# Mutating a nanobody against a bacterial DUF5615 domain-containing protein

Target sequence: MIKFLADENFNNQIVRGILRQNPDIDLVRVQDVNLSGFDDPTVLDWAAKQERIVLTHDVATMITFAYQRIQVGLSMPGLFEVSRRVPVGLAIEEIILIAECSLEGEWEGQVRFLPLR

Starting nanobody, numbered sequentially along its chain: EVQLQASGGGFVQPGGSLRLSCAASGAISNIIAMGWFRQAPGKEREFVSAIKLLDGDTHYYADSVKGRFTISRDNSKNTVYLQMNSLRAEDTATYYCAWLVFVSRSTPYPYWGQGTQVTVSS

Here is the predicted structure of the unmutated complex.
């Protein structure tokens, strides 16, 4: 099963909703792993070493640094951006679907906005 | 093919000002964000400033440059600017512009410009 890291500012309502609906999903938050206040490259490096897909609302910097990792040949297990305009319920459904239906490694080097489509 | 051209770097004394610009050589649509990054010798590239274009222009700055740098853009020319005031020696770096665009409905992609050198020394 694929694993997630929620960025520090990621909506906690989405995190709680995911874990309430499927407690077997392996999702941790940046603040849960003592990465509060660390810059985006450090967070991305930690996620890569833990084989975790990053969940973020950040458009400007997190995505750019994710692509820098890919460009220099470093691992990037995946990054999903969720707009704050996306309803919480839809975000929960999309992330649970991805967690349940994806193969390990499927999202390596991928940066996508949710919902897919 | 779209290429970004950054310019406006140079040598300046501490406390001085420079204005960087970054222009596209071709048409770009579906722009998500335009921004500036910098890299000093022997250091990792770091974020400086960006404009997010979704829901109108939202301006972001790294803590180290807030209040000293101002990002702006020219809507008609696809050009982004960085006004750098109260420059300090630690601002010395190669400055890179990047434009983040949608290449499909859910897939963003960054275009990078070549760097322009900024040197702040007395």
């Amino acid at each position: 099963m694929i694993k997630f890291l929620a960025d520090e500012n990621f909506n906690n309502q989405i995190v709680r909703g995911i874990l309430r609906q499927n407690p077997d999903i392996d999702l941790v938050r940046v603040q849960d792993v003592n990465l509060s206040g660390f810059d985006d490259p450090t967070v991305l490096d930690w996620a890569a070493k833990q084989e975790r897909i990053v969940l973020t609302h950040d458009v400007a910097t997190m995505i750019t640094f994710a692509y820098q990792r890919i460009q220099v040949g470093l691992s990037m297990p995946g990054l999903f951006e969720v707009s704050r305009r996306v309803p919480v319920g839809l975000a929960i459904e999309e992330i649970i679907l991805i967690a349940e239906c994806s193969l390990e490694g499927e999202w390596e080097g991928q940066v996508r906005f949710l919902p897919l489509r | 093919e779209v290429q970004l051209q950054a310019s406006g770097g140079g040598f300046v004394q501490p406390g001085g000002s420079l204005r960087l610009s970054c222009a596209a050589s071709g048409a770009i649509s579906n722009i998500i964000a335009m921004g500036w990054f910098r890299q000093a010798p022997g250091k990792e590239r770091e974020f400086v400033s960006a404009i997010k274009l979704l829901d109108g222009d939202t301006h972001y700055y790294a803590d180290s440059v807030k209040g000293r740098f101002t990002i702006s853009r020219d809507n008609s020319k696809n050009t982004v600017y960085l006004q750098m005031n109260s420059l300090r020696a630690e601002d010395t770096a190669t400055y890179y512009c990047a434009w983040l665009v949608f290449v499909s409905r859910s897939t963003p992609y960054p275009y990078w410009g070549q760097g322009t050198q900024v040197t702040v020394s007395s």

All structures and outcomes here are computed predictions, and none comes from measurement.

## Trial 1

If you try P108L/P110L in the binder's CDR3, what outcome would you anticipate? A large decline in predicted binding. Pro108 originally rests against the target's Ile63, Val111 and Phe113, and its backbone hydrogen-bonds to target Tyr67, which Pro110 also touches. The variant has no reliable placement, perhaps because leucine is bulkier and restrains the loop less.

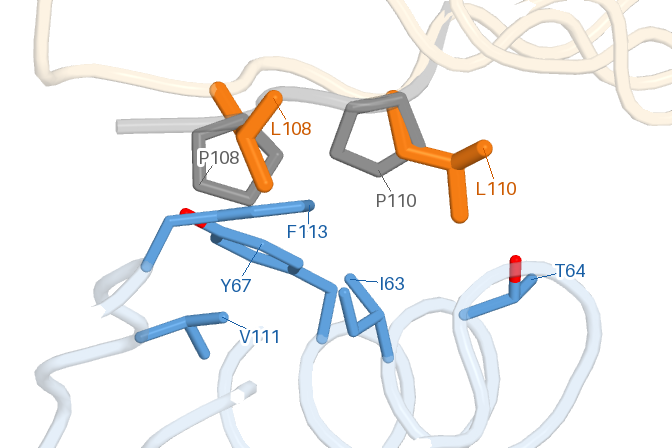
P108L/P110L overlaid on the earlier pose near target Ile63, Tyr67, Val111 and Phe113, with old side chains gray, new ones orange and target residues blue. Here and below, any dashes link polar atoms that lie close in one sampled model; some don't hold up in repeat predictions, and the text doesn't count them.

## Trial 2

What happens to affinity when F102L/P110T enters CDR3? Predicted affinity falls sharply. Binder Phe102 and Pro110 ordinarily meet the target's Phe113 and Tyr67, respectively, but the variant cannot be positioned with confidence. Losing an aromatic pairing could be responsible, as could threonine's polar, branched side chain.

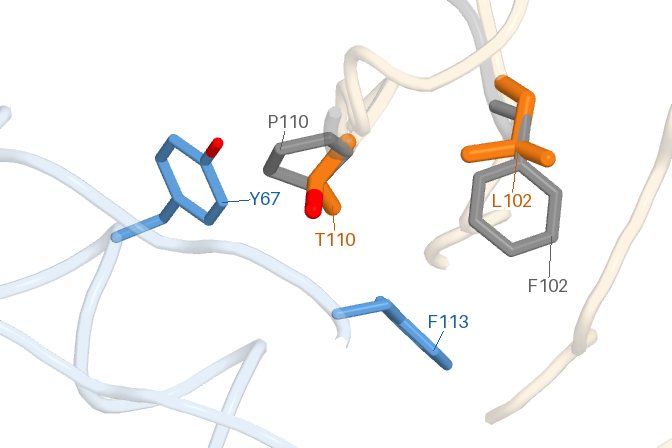
F102L/P110T overlaid on the earlier pose beside target Tyr67 and Phe113.

## Trial 3

How would L54Y/L100V change the binder's engagement with the target? It strengthens modelled engagement, and this variant becomes the working design. In CDR2, Leu54 has no lasting contact, whereas Tyr54 reaches the target's Ser83 and Phe113. In CDR3, Val100 only grazes the target Ile63 that leucine presses against. Binder Ala33 and Asp55 also gain contacts. The added aromatic surface plausibly helps, though both mutations arrive together.

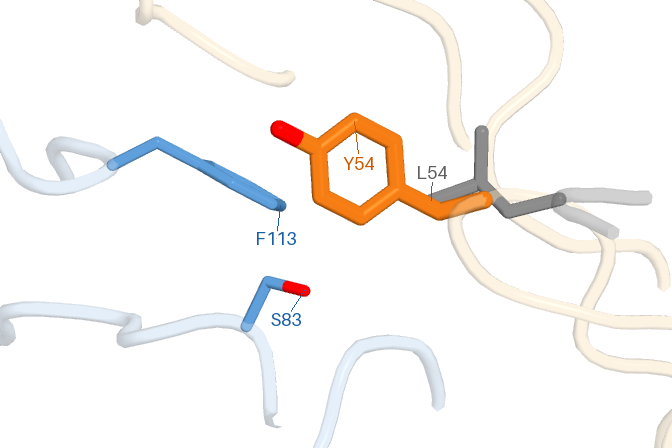
L54Y beside target Ser83 and Phe113.

## Trial 4

Does D55Q/Y109W reduce affinity? Yes, the prediction is lower. Gln55 in CDR2 keeps aspartate's hydrogen bond to target Ser83 and contact with Arg85, and Trp109 in CDR3 still meets target Tyr67. However, binder Ala33, Tyr54 and Thr107 each lose an interaction. Removing negative charge near an arginine, or enlarging the ring, may shift the fit.

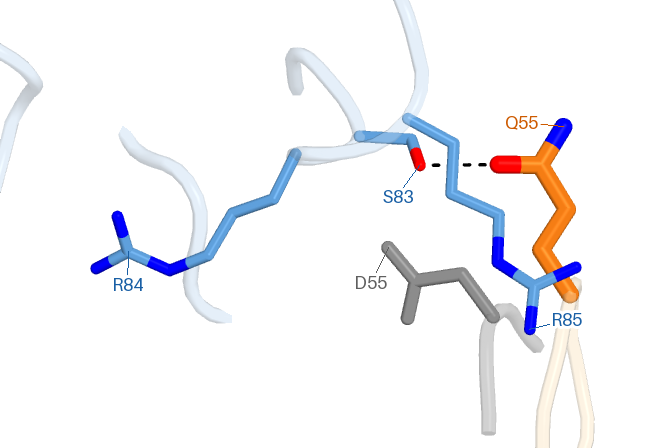
D55Q near target Ser83, Arg84 and Arg85.

## Trial 5

Does the K52E variant hold on to the target more tightly? The prediction says yes, and K52E joins the working design. Both side chains at this CDR2 position touch target Val59, but lysine puts a positive charge near the target's Arg84. Glutamate probably helps by replacing that repulsion with attraction.

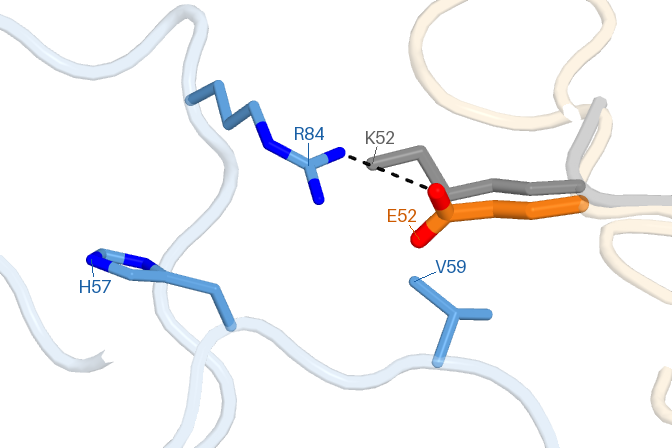
K52E near target His57, Val59 and Arg84.

## Trial 6

Would V100L help or hurt the interaction? Neither, really: predicted binding is similar, and the working design keeps valine. Leucine restores firm contact with target Ile63, while binder Asp55 loses a hydrogen bond to the target's Arg84 backbone and binder Tyr109 leaves target Tyr67. This reversal suggests that Tyr54 supplies most of the gain in trial 3.

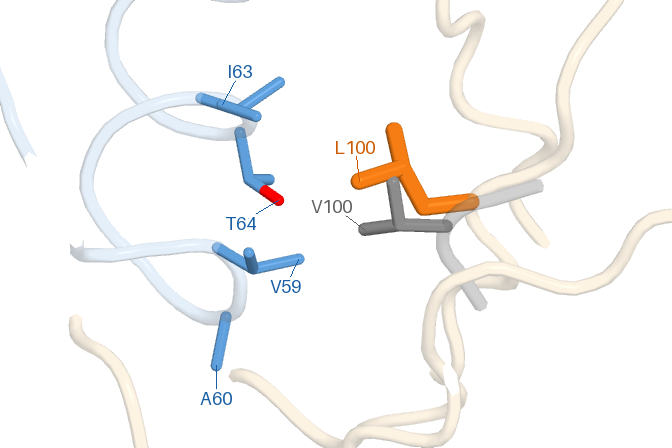
V100L among target Val59, Ala60, Ile63 and Thr64.

## Trial 7

What would you expect from D55E/V100T? A steep decline in computed binding. In the working design, Asp55 hydrogen-bonds to the target's Ser83 and Arg84 backbone and forms a salt bridge with Arg85. The variant finds no dependable arrangement. Glutamate may be too long for that network, or threonine's hydroxyl may sit poorly near target Val59 and Ile63.

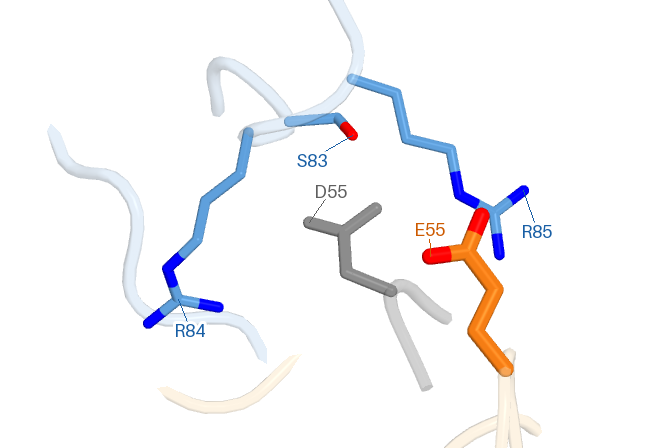
D55E overlaid on the earlier pose near target Ser83, Arg84 and Arg85.

## Trial 8

What happens to affinity with Y54G/F102Y? Predicted affinity drops greatly. Binder Tyr54 and Phe102 both lie against the target's Phe113 beforehand, and the variant's placement is uncertain. Glycine removes one ring and loosens CDR2, while tyrosine adds a hydroxyl to the other ring. Either could disrupt this aromatic cluster.

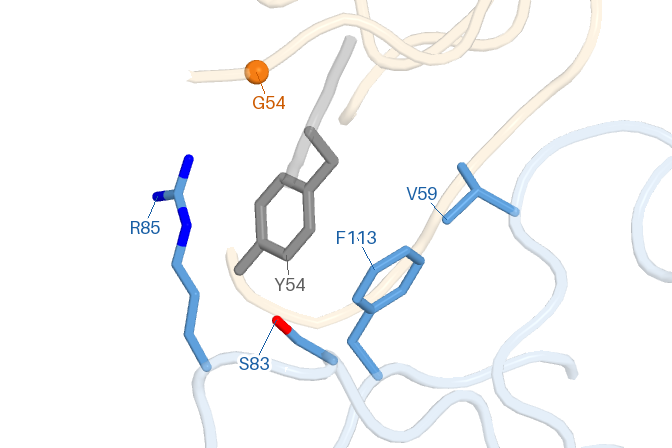
Y54G overlaid on the earlier pose near target Val59, Ser83, Arg85 and Phe113.

## Trial 9

How would R105P/P110A, both in CDR3, change engagement? Modelled engagement strengthens, and the working design takes both mutations. Arg105 brushes the target's Arg117, whereas Pro105 makes no persistent contact. Ala110 preserves proline's contact with target Tyr67, and binder Val100 now settles against target Ile63. Removing a positive charge or reshaping the loop may explain the gain. Proline itself is evidently dispensable at 110.

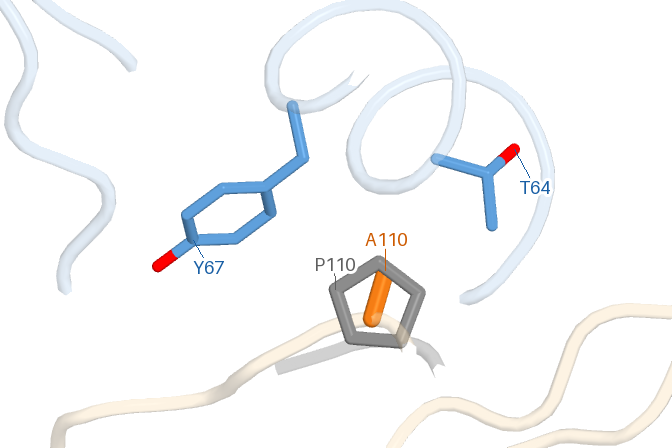
P110A beside target Thr64 and Tyr67.

## Trial 10

Does S106A/Y109S in CDR3 reduce affinity? Yes, by a wide predicted margin. Ala106 retains the backbone-to-backbone hydrogen bond with target Phe113 but loses serine's bond to the target's Pro115 backbone. Ser109 scarcely reaches target Tyr67, which tyrosine lies against. Shrinking both side chains may leave the loop undersupported, but their separate costs are unknown.

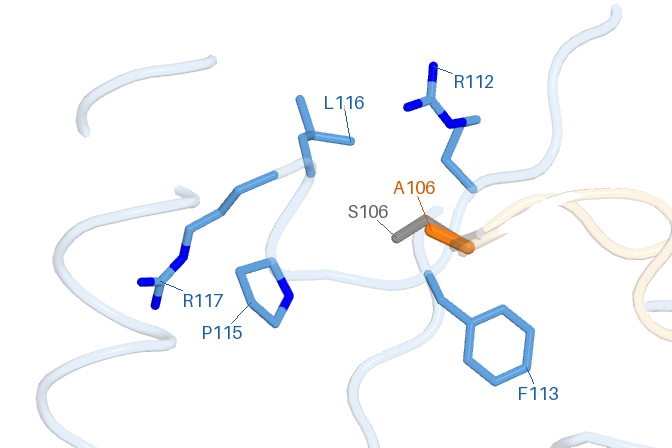
S106A alongside target Arg112, Phe113, Pro115 and Arg117.

## Trial 11

Does the E52Y/T107V variant grip more tightly? Seemingly not; its predicted grip loosens greatly. In the working design, Glu52 now forms a salt bridge with target Arg84 and hydrogen-bonds to the backbone of target Val59 and Ala60. Tyrosine trades these for a hydrogen bond to target Asp58. Val107 in CDR3 meets target Arg112 more fully than threonine does, but binder Ala33, Tyr54 and Val100 lose contacts. Lost charge or added bulk at 52 is a plausible cause.

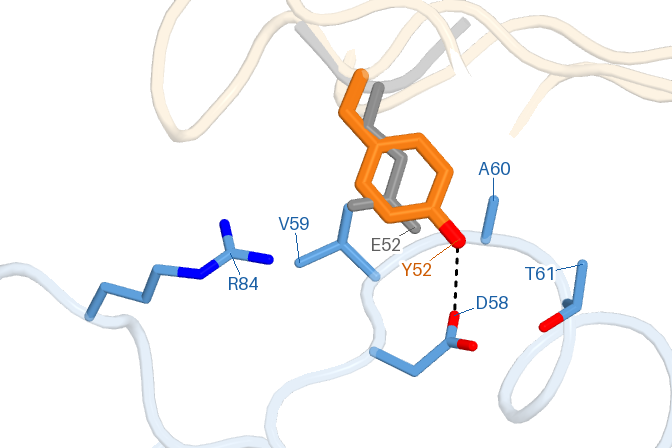
E52Y near target Asp58, Val59, Ala60 and Arg84.

## Trial 12

Would Y54F help or hurt? It hurts predicted binding. Phenylalanine touches the same target residues as tyrosine, Val59, Ser83 and Phe113, although binder Ala33 loses its contact with Val59. The hydroxyl seems to matter, but the contacts do not show why.

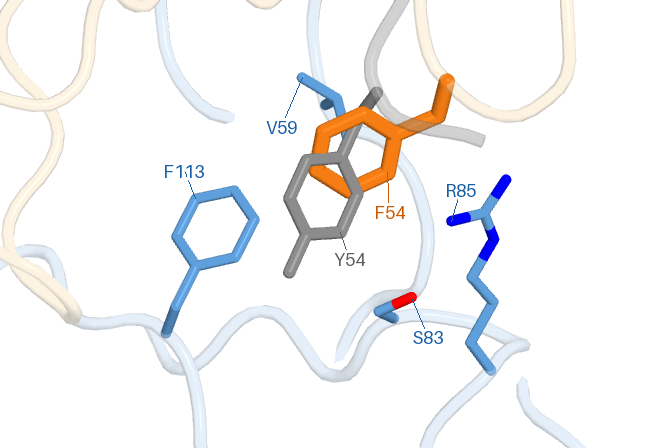
Y54F near target Val59, Ser83, Arg85 and Phe113.

## Trial 13

If you try E52D/Y109R, what would you anticipate? Essentially no change in predicted binding, so the working design stands. Asp52 still touches target Val59 but gives up glutamate's salt bridge and hydrogen bonds, along with its unfavorable closeness to target Asp58. Arg109 only skims target Tyr67, and binder Ile32 loses contact with Val59. Negative charge at 52 may matter more than any particular bond, unless the mutations offset each other.

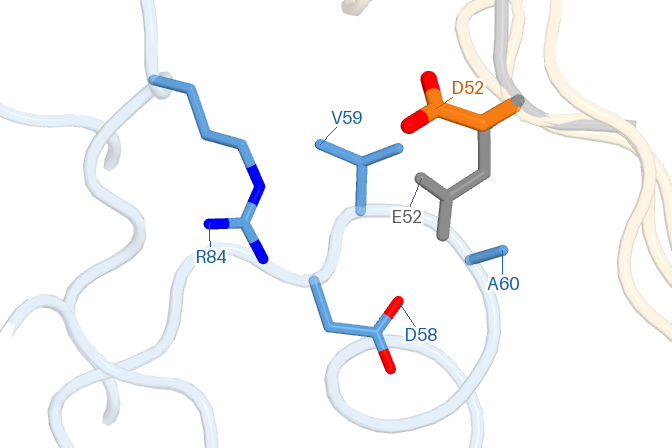
E52D near target Asp58, Val59, Ala60 and Arg84.

## Trial 14

What happens to affinity when A33G is introduced into CDR1? Computed affinity falls steeply. Alanine's methyl group nestles against the target's Val59 and Ala60, and without it no convincing complex emerges. Glycine probably leaves a gap or makes the backbone too flexible.

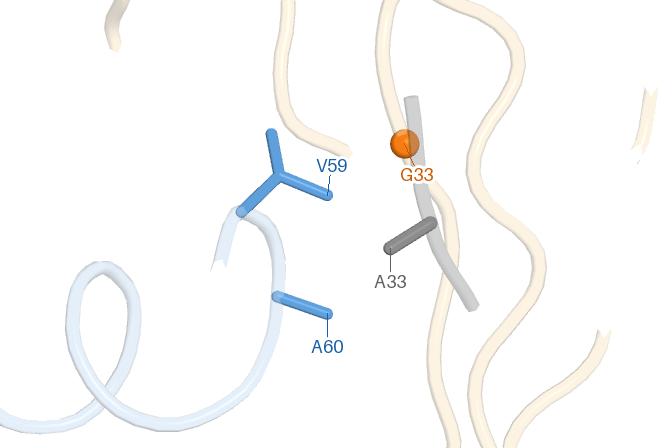
A33G beside target Val59 and Ala60.

## Trial 15

How would I32W/S106H change engagement? It greatly weakens modelled engagement. Ile32 in CDR1 normally contacts the target's Val59 and Phe113, while binder Ser106 lies along the Phe113 strand. The variant has no trustworthy position on the target. Either new ring could crowd this region.

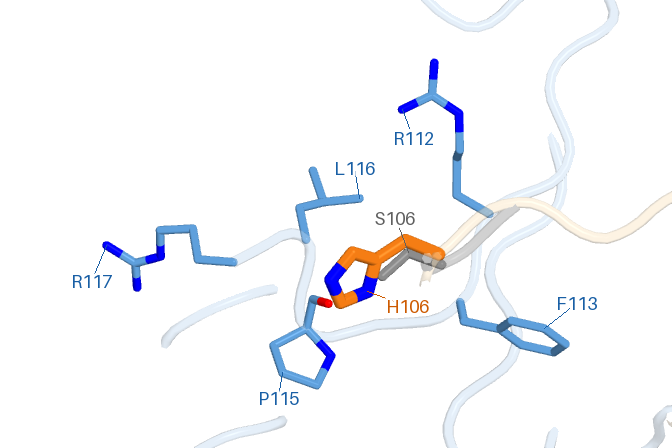
S106H overlaid on the earlier pose near target Arg112, Phe113, Pro115 and Arg117.

## Trial 16

Does S106M reduce affinity? No, the prediction is about the same, and the working design keeps serine. Met106 preserves the contact and backbone pairing with target Phe113 but loses the bond to target Pro115. Binder Ala110 gains a backbone hydrogen bond to target Gln71, while binder Glu52 loses its bond to Val59 and moves away from Asp58. Serine's hydroxyl thus appears optional, pointing to Y109S or the combination as the problem in trial 10.

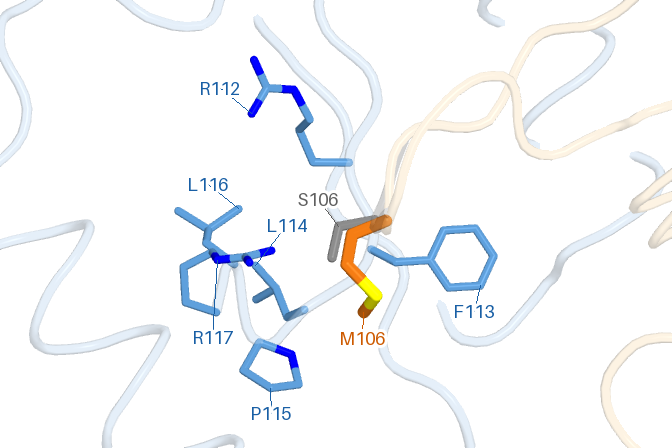
S106M alongside target Arg112, Phe113, Pro115 and Arg117.

## What the target wants

The best design, from trial 9, carries K52E/L54Y/L100V/R105P/P110A. It is predicted to bind far better than the starting nanobody, with moderate confidence in its modelled interface.

Final sequence: EVQLQASGGGFVQPGGSLRLSCAASGAISNIIAMGWFRQAPGKEREFVSAIELYDGDTHYYADSVKGRFTISRDNSKNTVYLQMNSLRAEDTATYYCAWVVFVSPSTPYAYWGQGTQVTVSS

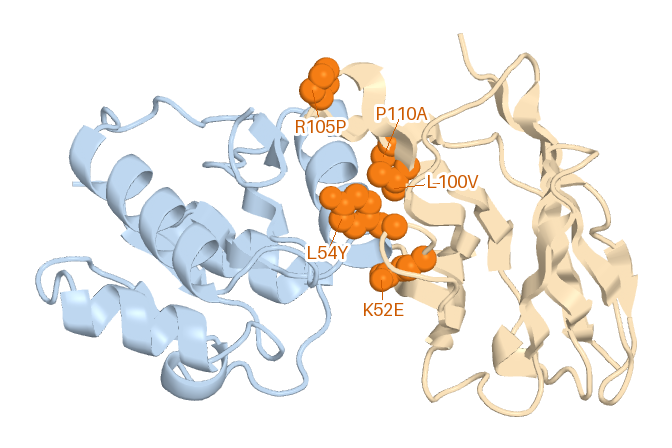
The final complex, with the target pale blue, the binder pale orange and side chains that differ from the start as orange spheres.

The predictions favor close nonpolar cover of the target's Val59, Ala60, Ile63 and Phe113. The binder supplies this with Ile32, Ala33, Phe102, Pro108, valine or leucine at 100, and tyrosine at 54, which outperforms phenylalanine. Near the target's Arg84 and Arg85, they favor acidic side chains: glutamate or possibly aspartate at 52, and aspartate at 55.

In CDR3, position 106 pairs with the target's Phe113 backbone and accepts serine or methionine. Tyr109 and a compact Ala110 cover target Tyr67, although arginine at 109 is tolerated alongside Asp52. The binder's framework residues Phe37, Arg45, Phe47 and Trp112, never varied here, cover the target helix from Thr61 to Gln68.

The predictions argue against lysine at binder position 52 and glycine at 33. They also suggest caution with large rings at 32, 52 or 106, glycine at 54, serine at 109, and replacing Asp55, Phe102 or Pro108, although those warnings rest on paired mutations.